A phenylalanine near the end of a target helix lies where the binder's first two helices and its N-terminal loop meet. It belongs to a DUF7793 domain-containing protein from a Flavobacteriales bacterium, and the binder is a 64-residue minibinder. All structures and effects described here come from computational prediction and assessment of the interface, not from measurement.

Target sequence: MQNDKVELPKIELDDVVITFLEDELCHFHFTNTDEEIQKDCIVELHDAIKDHKKVEKCYMIISTEPGSRMTQEARDYASSKAFDEIAKADAIIRADYSHEMAANFFIRFNRPQRPVRLFPDMDHALAWINGLRDGQDMDSKI

Starting binder: SNQREFTEEQKDELREENRIAVKEILSGGTEAEQRKAFEIIYEYLEEVHEELARDFRRIWEEER

Predicted structure:
């Protein structure tokens, strides 16, 4: 029986697929490996999430096809204040050693206002996000 | 591309981040993977602040 819960809300853009796994949990997956992902794609991604989210801010899980690349202008926009308005935290599923090392540098260099971390896969990313959600509850109990 | 301006204190902090990054890159991976990580970061720094890009390359050459 495959029914009403199989089709998660999904928005397919030219270079990225957005899936709301829960009302406050948004996964987006970059699909283009032929060309560098431009800033315009990230602007469209931002606007699509903003228009479709049902809560003020979402936890984000970010993944890419292997070999997917982004211009620096696109990276800068993705780390900008505009995304702080819609994102609580970013869990990035790493592609390989080189991009993990570069991402670690970019995180330290840009000092984002929200938590950002890299993970080997979806399960680790979800575990981290669930820990953040639980920590919010535990903080309020103190 | 736009070069960003930093105070001397900010530049000192970013030079330390350069050292941390180089040491992290060199701590694992294959030589090809290490070089690719260097190239990604260097290209970013070159667009953002040429002085910091040169510092990153200098440390890379020194630590290898």

That phenylalanine, F109, forms an aromatic patch with the target's F105 and F106, flanked by Y97, S98 and M101 on one side and R108 and R111 on the other. The starting binder covers the patch with nonpolar and aromatic side chains, while its E13, E17 and E24 pair with the arginines. Below, residues numbered up to 64 are the binder's and higher ones the target's, except for the target's E36, which is always identified. The starting binder is the first running best.

Per the model, mutant 1, with F to Y at position 6 and Y to H at position 44, probably leaves recognition of the target intact. Y6 only grazes F109, against which F6 packed. H44 still rests on Q72 and F106 but loses F109 and the hydrogen bond to N110. A smaller ring thus seems sufficient in this setting, though neither substitution is retained.

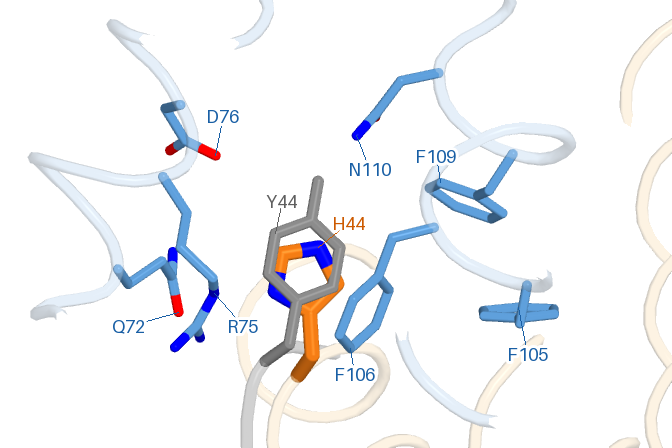
Y to H at binder position 44 near Q72, F106, F109 and N110, with the old side chain gray, the new one orange and target residues blue. Here and below, any dashes link polar atoms that lie close in one sampled model; the discussion ignores those that don't recur across predictions.

Following E to K at position 31 and H to N at position 49, mutant 2 is predicted to bind about as tightly as the running best. Neither position contacts the target steadily before or after, which plausibly explains why even a charge reversal is tolerated. The starting binder stays in place.

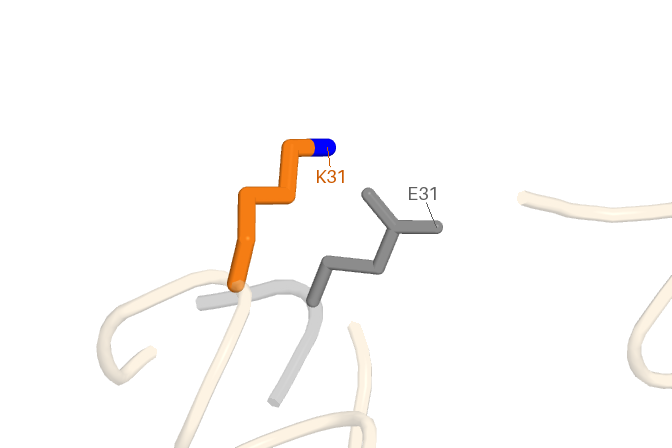
E to K at binder position 31, with no target residue close enough to draw.

Mutant 3, bearing E to Q at position 33, K to A at 36, H to N at 49 and R to Q at 64, is modelled to stick to the target better than the running best. Q33 preserves the packing on Y97 and the backbone hydrogen bond to S98, A36 largely withdraws from S98, and positions 49 and 64 remain outside the interface. These contacts do not explain the gain. All four substitutions are carried forward.

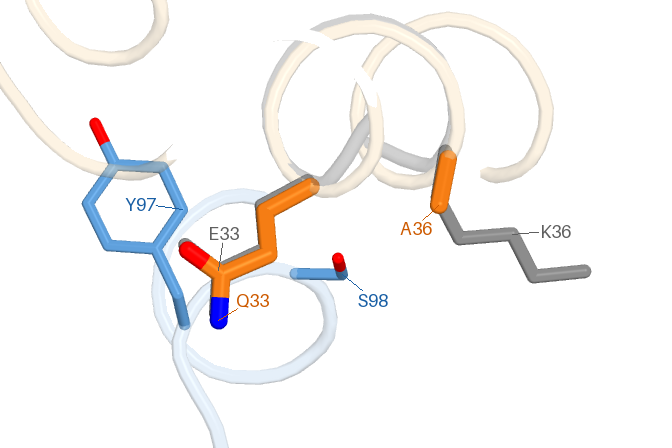
E to Q at binder position 33 and K to A at 36, beside Y97 and S98.

With L to W at position 14 and I to L at position 25, mutant 4 is expected to bind far less tightly and is discarded. W14 still packs on F109, and L25 keeps the contact with M101 and the backbone hydrogen bond to Y97. Elsewhere, Y44 gains F105 and A37 loses M101. The bulky indole or the altered branching may disturb the fit, but such modest contact changes leave the size of the loss unexplained.

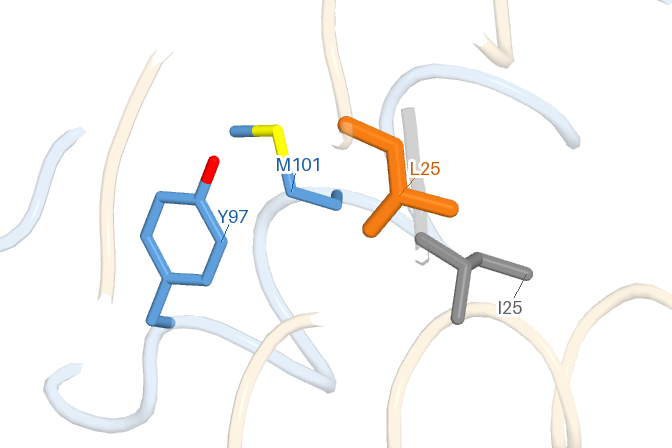
I to L at binder position 25, beside Y97 and M101.

Mutant 5, with L to Y at position 14 and I to E at position 40, is predicted to bind more avidly and becomes the running best. Y14 keeps the packing on F109. I40 lay against S98, H99, A102 and F106, whereas E40 keeps the last two and forms salt bridges with R69 and R75. E43 also pairs with R69. This arginine-lined edge of the patch appears to welcome a polar side chain, although Y14 may share the credit.

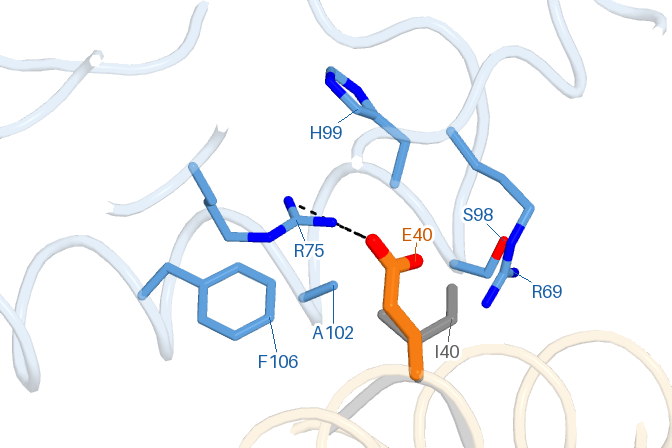
I to E at binder position 40, among R69, R75, S98, H99, A102 and F106.

For mutant 6, with Q to E at position 33 and E to G at position 47, the predicted binding outlook is positive. The restored E33 packs on Y97 and recovers a backbone hydrogen bond to S98 that had lapsed. G47 gives up most of the contact with Q72, which V48 takes over as it leaves F109. R4 gains a salt bridge with D76, while the E40–R69 bridge and the Y44–N110 hydrogen bond disappear. Removing the side chain at 47 may let the second helix settle differently. Both substitutions are kept.

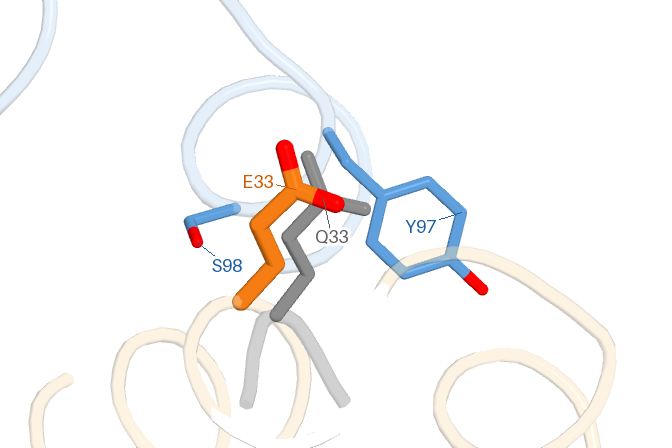
Q to E at binder position 33, beside Y97 and S98.

In the model, Y to H at position 14 and E to N at position 40 probably enhance recognition, making mutant 7 the running best. H14 still packs on F109. N40 trades packing on R69 and A102 and the salt bridge with R75 for a hydrogen bond to S98. The backbone bond to S98 passes from E33 to A36, and E17 loses its bridge with R108. Position 40 therefore needs no charge, and a short amide may suit the serine better.

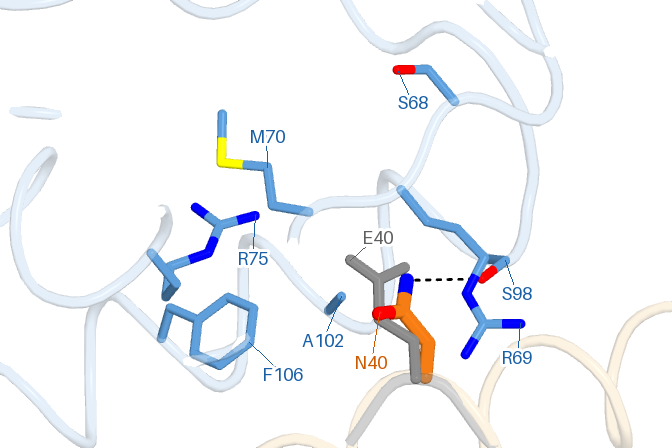
E to N at binder position 40, near R69, R75, S98 and A102.

Following A to L at position 36 and Y to D at position 44, mutant 8 is predicted to bind much less tightly and is set aside. L36 packs on S98 but loses the backbone hydrogen bond. In the running best, Y44 spans Q72, R75, D76, F106 and F109 and hydrogen-bonds to D76. D44 keeps only F106 and a salt bridge with R75. That bridge, and new E24 contacts with M101 and N104, apparently cannot compensate for what is lost.

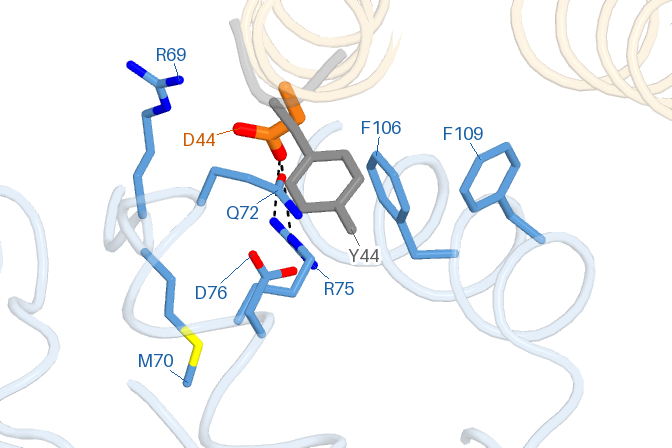
Y to D at binder position 44, among Q72, R75, D76, F106 and F109.

Mutant 9, bearing I to W at position 41 and E to W at position 43, is computed to stick far worse than the running best and is dropped. I41 fitted against A102 and F105, while W41 leaves A102 and spreads across M101, F105 and F109. W43 scarcely reaches R69, the salt-bridge partner of E43, and I20 loses R108. Since other substitutions at 43 cost less, crowding at the central position 41 is the likelier cause.

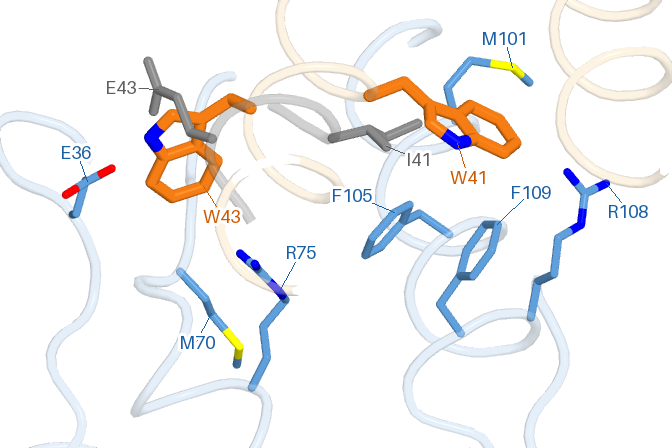
I to W at binder position 41 and E to W at 43, with the target's E36, M101, F105 and F109.

With E to D at position 13, E to L at 17, E to A at 43 and Y to Q at 44, mutant 10 is expected to bind less tightly. Neither the shorter D13 nor the nonpolar L17 keeps its salt bridge with R111, although L17 still packs on R108. A43 forfeits the bridge with R69. Q44 packs on R69 and F106 and hydrogen-bonds to R75, but leaves Q72, D76 and F109. Lost charge pairing and the missing ring may both contribute, and nothing is carried forward.

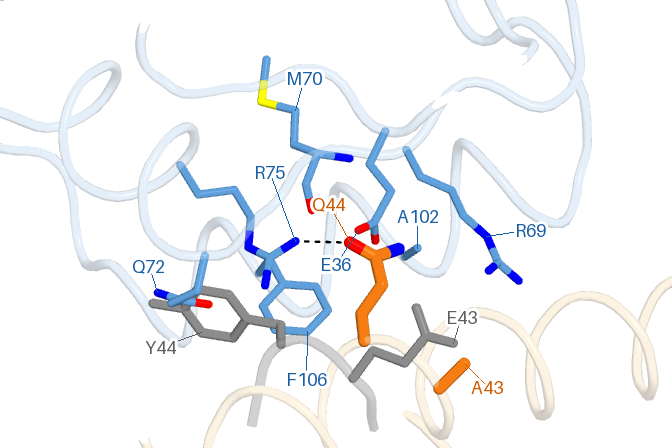
Y to Q at binder position 44 and E to A at 43, near R69, Q72, R75 and F106.

Mutant 11, with N to V at position 40 and G to E at position 47, is predicted to bind less avidly and is not adopted. V40 packs on A102 but cannot offer S98 a side-chain hydrogen bond, and E47 returns to Q72. The A36–S98 and Y44–D76 hydrogen bonds also vanish. The result fits a preference for a polar residue at 40, a small one at 47, or both.

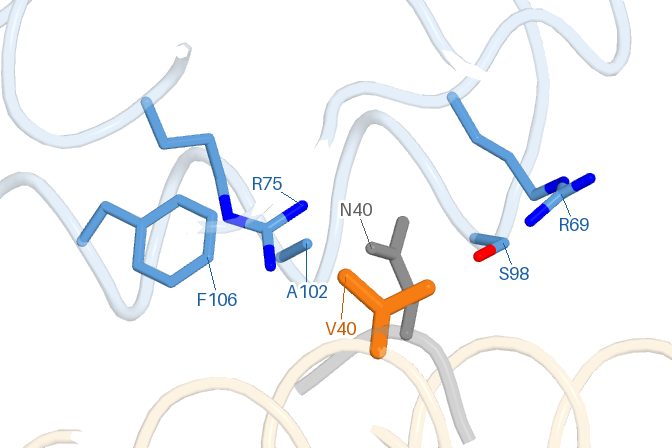
N to V at binder position 40, near S98, A102 and F106.

For mutant 12, with E to R at position 43 and L to M at position 52, the predicted outlook is neutral, leaving the running best unchanged. Position 43 lies between opposite charges, the target's E36 and R69. Glutamate pairs with R69 and sits near the like-charged E36, while arginine does the reverse, so the effects plausibly cancel. M52 loses a marginal contact with F109, and V48 regains that ring.

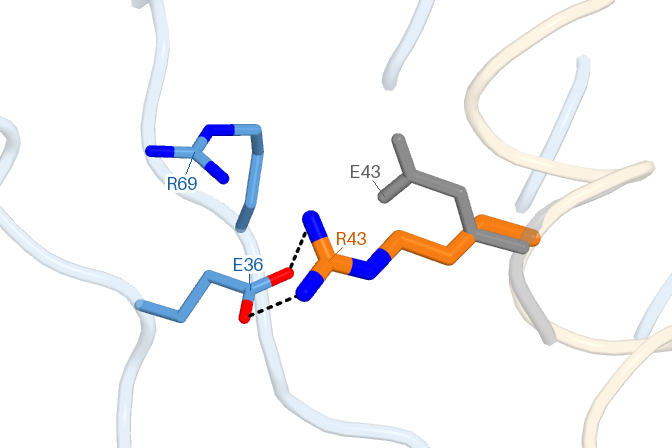
E to R at binder position 43, with the target's E36 and R69.

According to the model, mutant 13, with E to V at position 17, A to V at 37, G to F at 47 and V to E at 48, probably impairs recognition. V17 packs on F105, R108 and F109 but cannot pair with R111. V37 keeps S98 and M101, and F47 lies against Q72 and E73. E48, replacing the valine on Q72, brings a like charge close to D76. The R4–D76 bridge and the hydrogen bonds from A36 and N40 to S98 are lost. The added packing seems not to repay these polar costs, and the mutant is discarded.

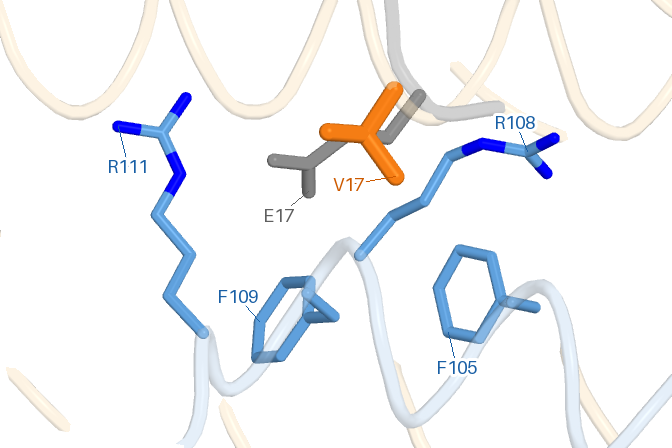
E to V at binder position 17, among F105, R108, F109 and R111.

Following I to R at position 20 and Y to D at position 44, mutant 14 is predicted to bind far less tightly and is also dropped. R20 packs on R108 as I20 did, but adds a like charge, and E17 switches its bridge from R111 to R108. D44 pairs with R69 and R75, yet again abandons Q72, D76 and F109. Neither mutant isolates D44, but the repeated large loss suggests that salt bridges are a poor replacement for a ring here.

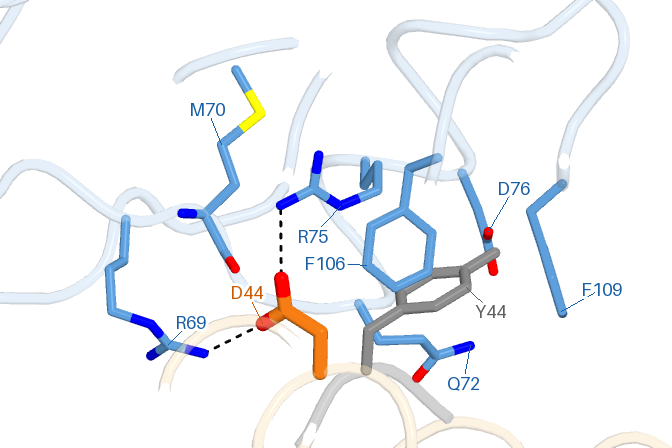
Y to D at binder position 44, near R69, R75, D76, F106 and F109.

Mutant 15, bearing E to Q at position 17 and A to Y at position 36, is modelled to stick about as well as the running best, which it does not replace. Q17 loses the bridge with R111 and only brushes its neighbours. Y36 packs on G67, R69 and S98 and hydrogen-bonds to the G67 backbone. Positions 36 and 40 lose their hydrogen bonds to S98, while E33 regains one. The tyrosine's new contacts may offset the losses.

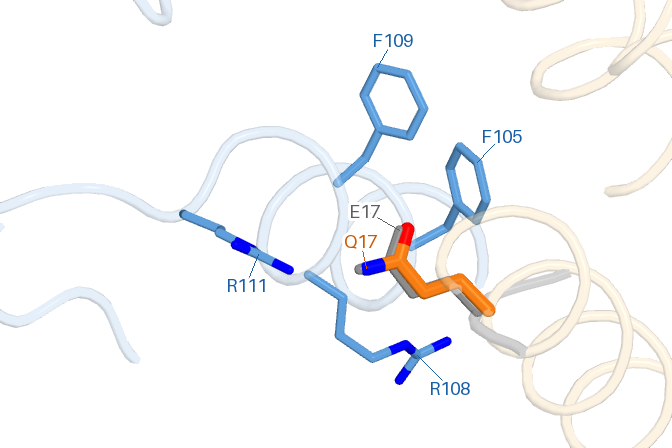
E to Q at binder position 17, among F105, R108, F109 and R111.

With R to K at position 4, E to D at 24, E to Y at 33 and E to S at 39, mutant 16 is expected to bind much less tightly and is not kept. In the running best, R4 pairs with D76, E24 pairs with R108 and makes a backbone hydrogen bond with Y97, E33 packs on Y97, and E39 grazes R69. The mutant cannot be placed reliably on the target, so its contacts are unknown. The shorter D24 might miss R108, but this is conjecture.

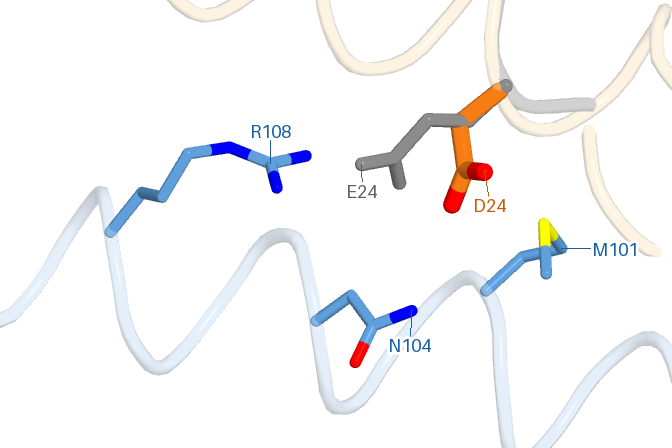
E to D at binder position 24, laid onto the earlier design's pose beside M101, N104 and R108.

The best design overall is mutant 7, which has a confidently modelled interface and is predicted to bind far better than the starting binder. It differs from the start by H14, A36, N40, G47, N49 and Q64.

Final binder: SNQREFTEEQKDEHREENRIAVKEILSGGTEAEQRAAFENIYEYLEGVNEELARDFRRIWEEEQ

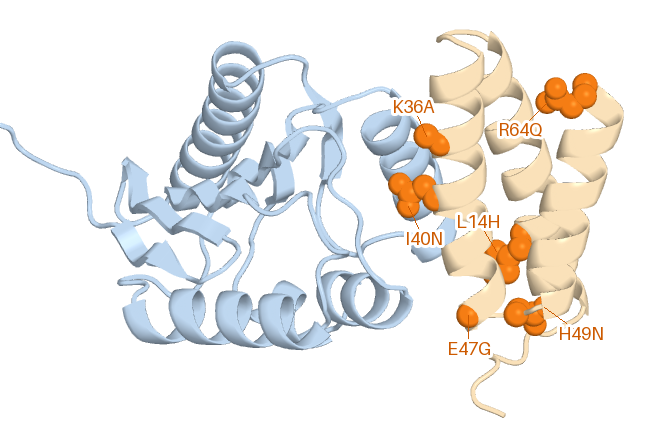
The final complex, with the target pale blue, the binder pale orange and side chains that differ from the start as orange spheres.

Because every mutant combines substitutions, the preferences of this target are inferences. The predictions favor a compact nonpolar core, with binder A21, I25, A37, I41 and L45 covering the target's M101, A102, F105 and F109. Position 14 accommodates leucine, tyrosine or histidine against F109. Position 44 favors a ring, with tyrosine reaching from the phenylalanines to D76. Around this core, the predictions favor a polar residue at 40, best of all asparagine facing S98, and glycine at 47. Glutamates at 13 and 24 meet R111 and R108, and R4 meets D76, whereas the charge at 17 appears dispensable in some settings and 43 accepts either sign. They disfavor the combinations that put tryptophan at 14 or 41, aspartate or glutamine at 44, a positive charge at 20 beside R108, or a negative charge at 48 beside D76.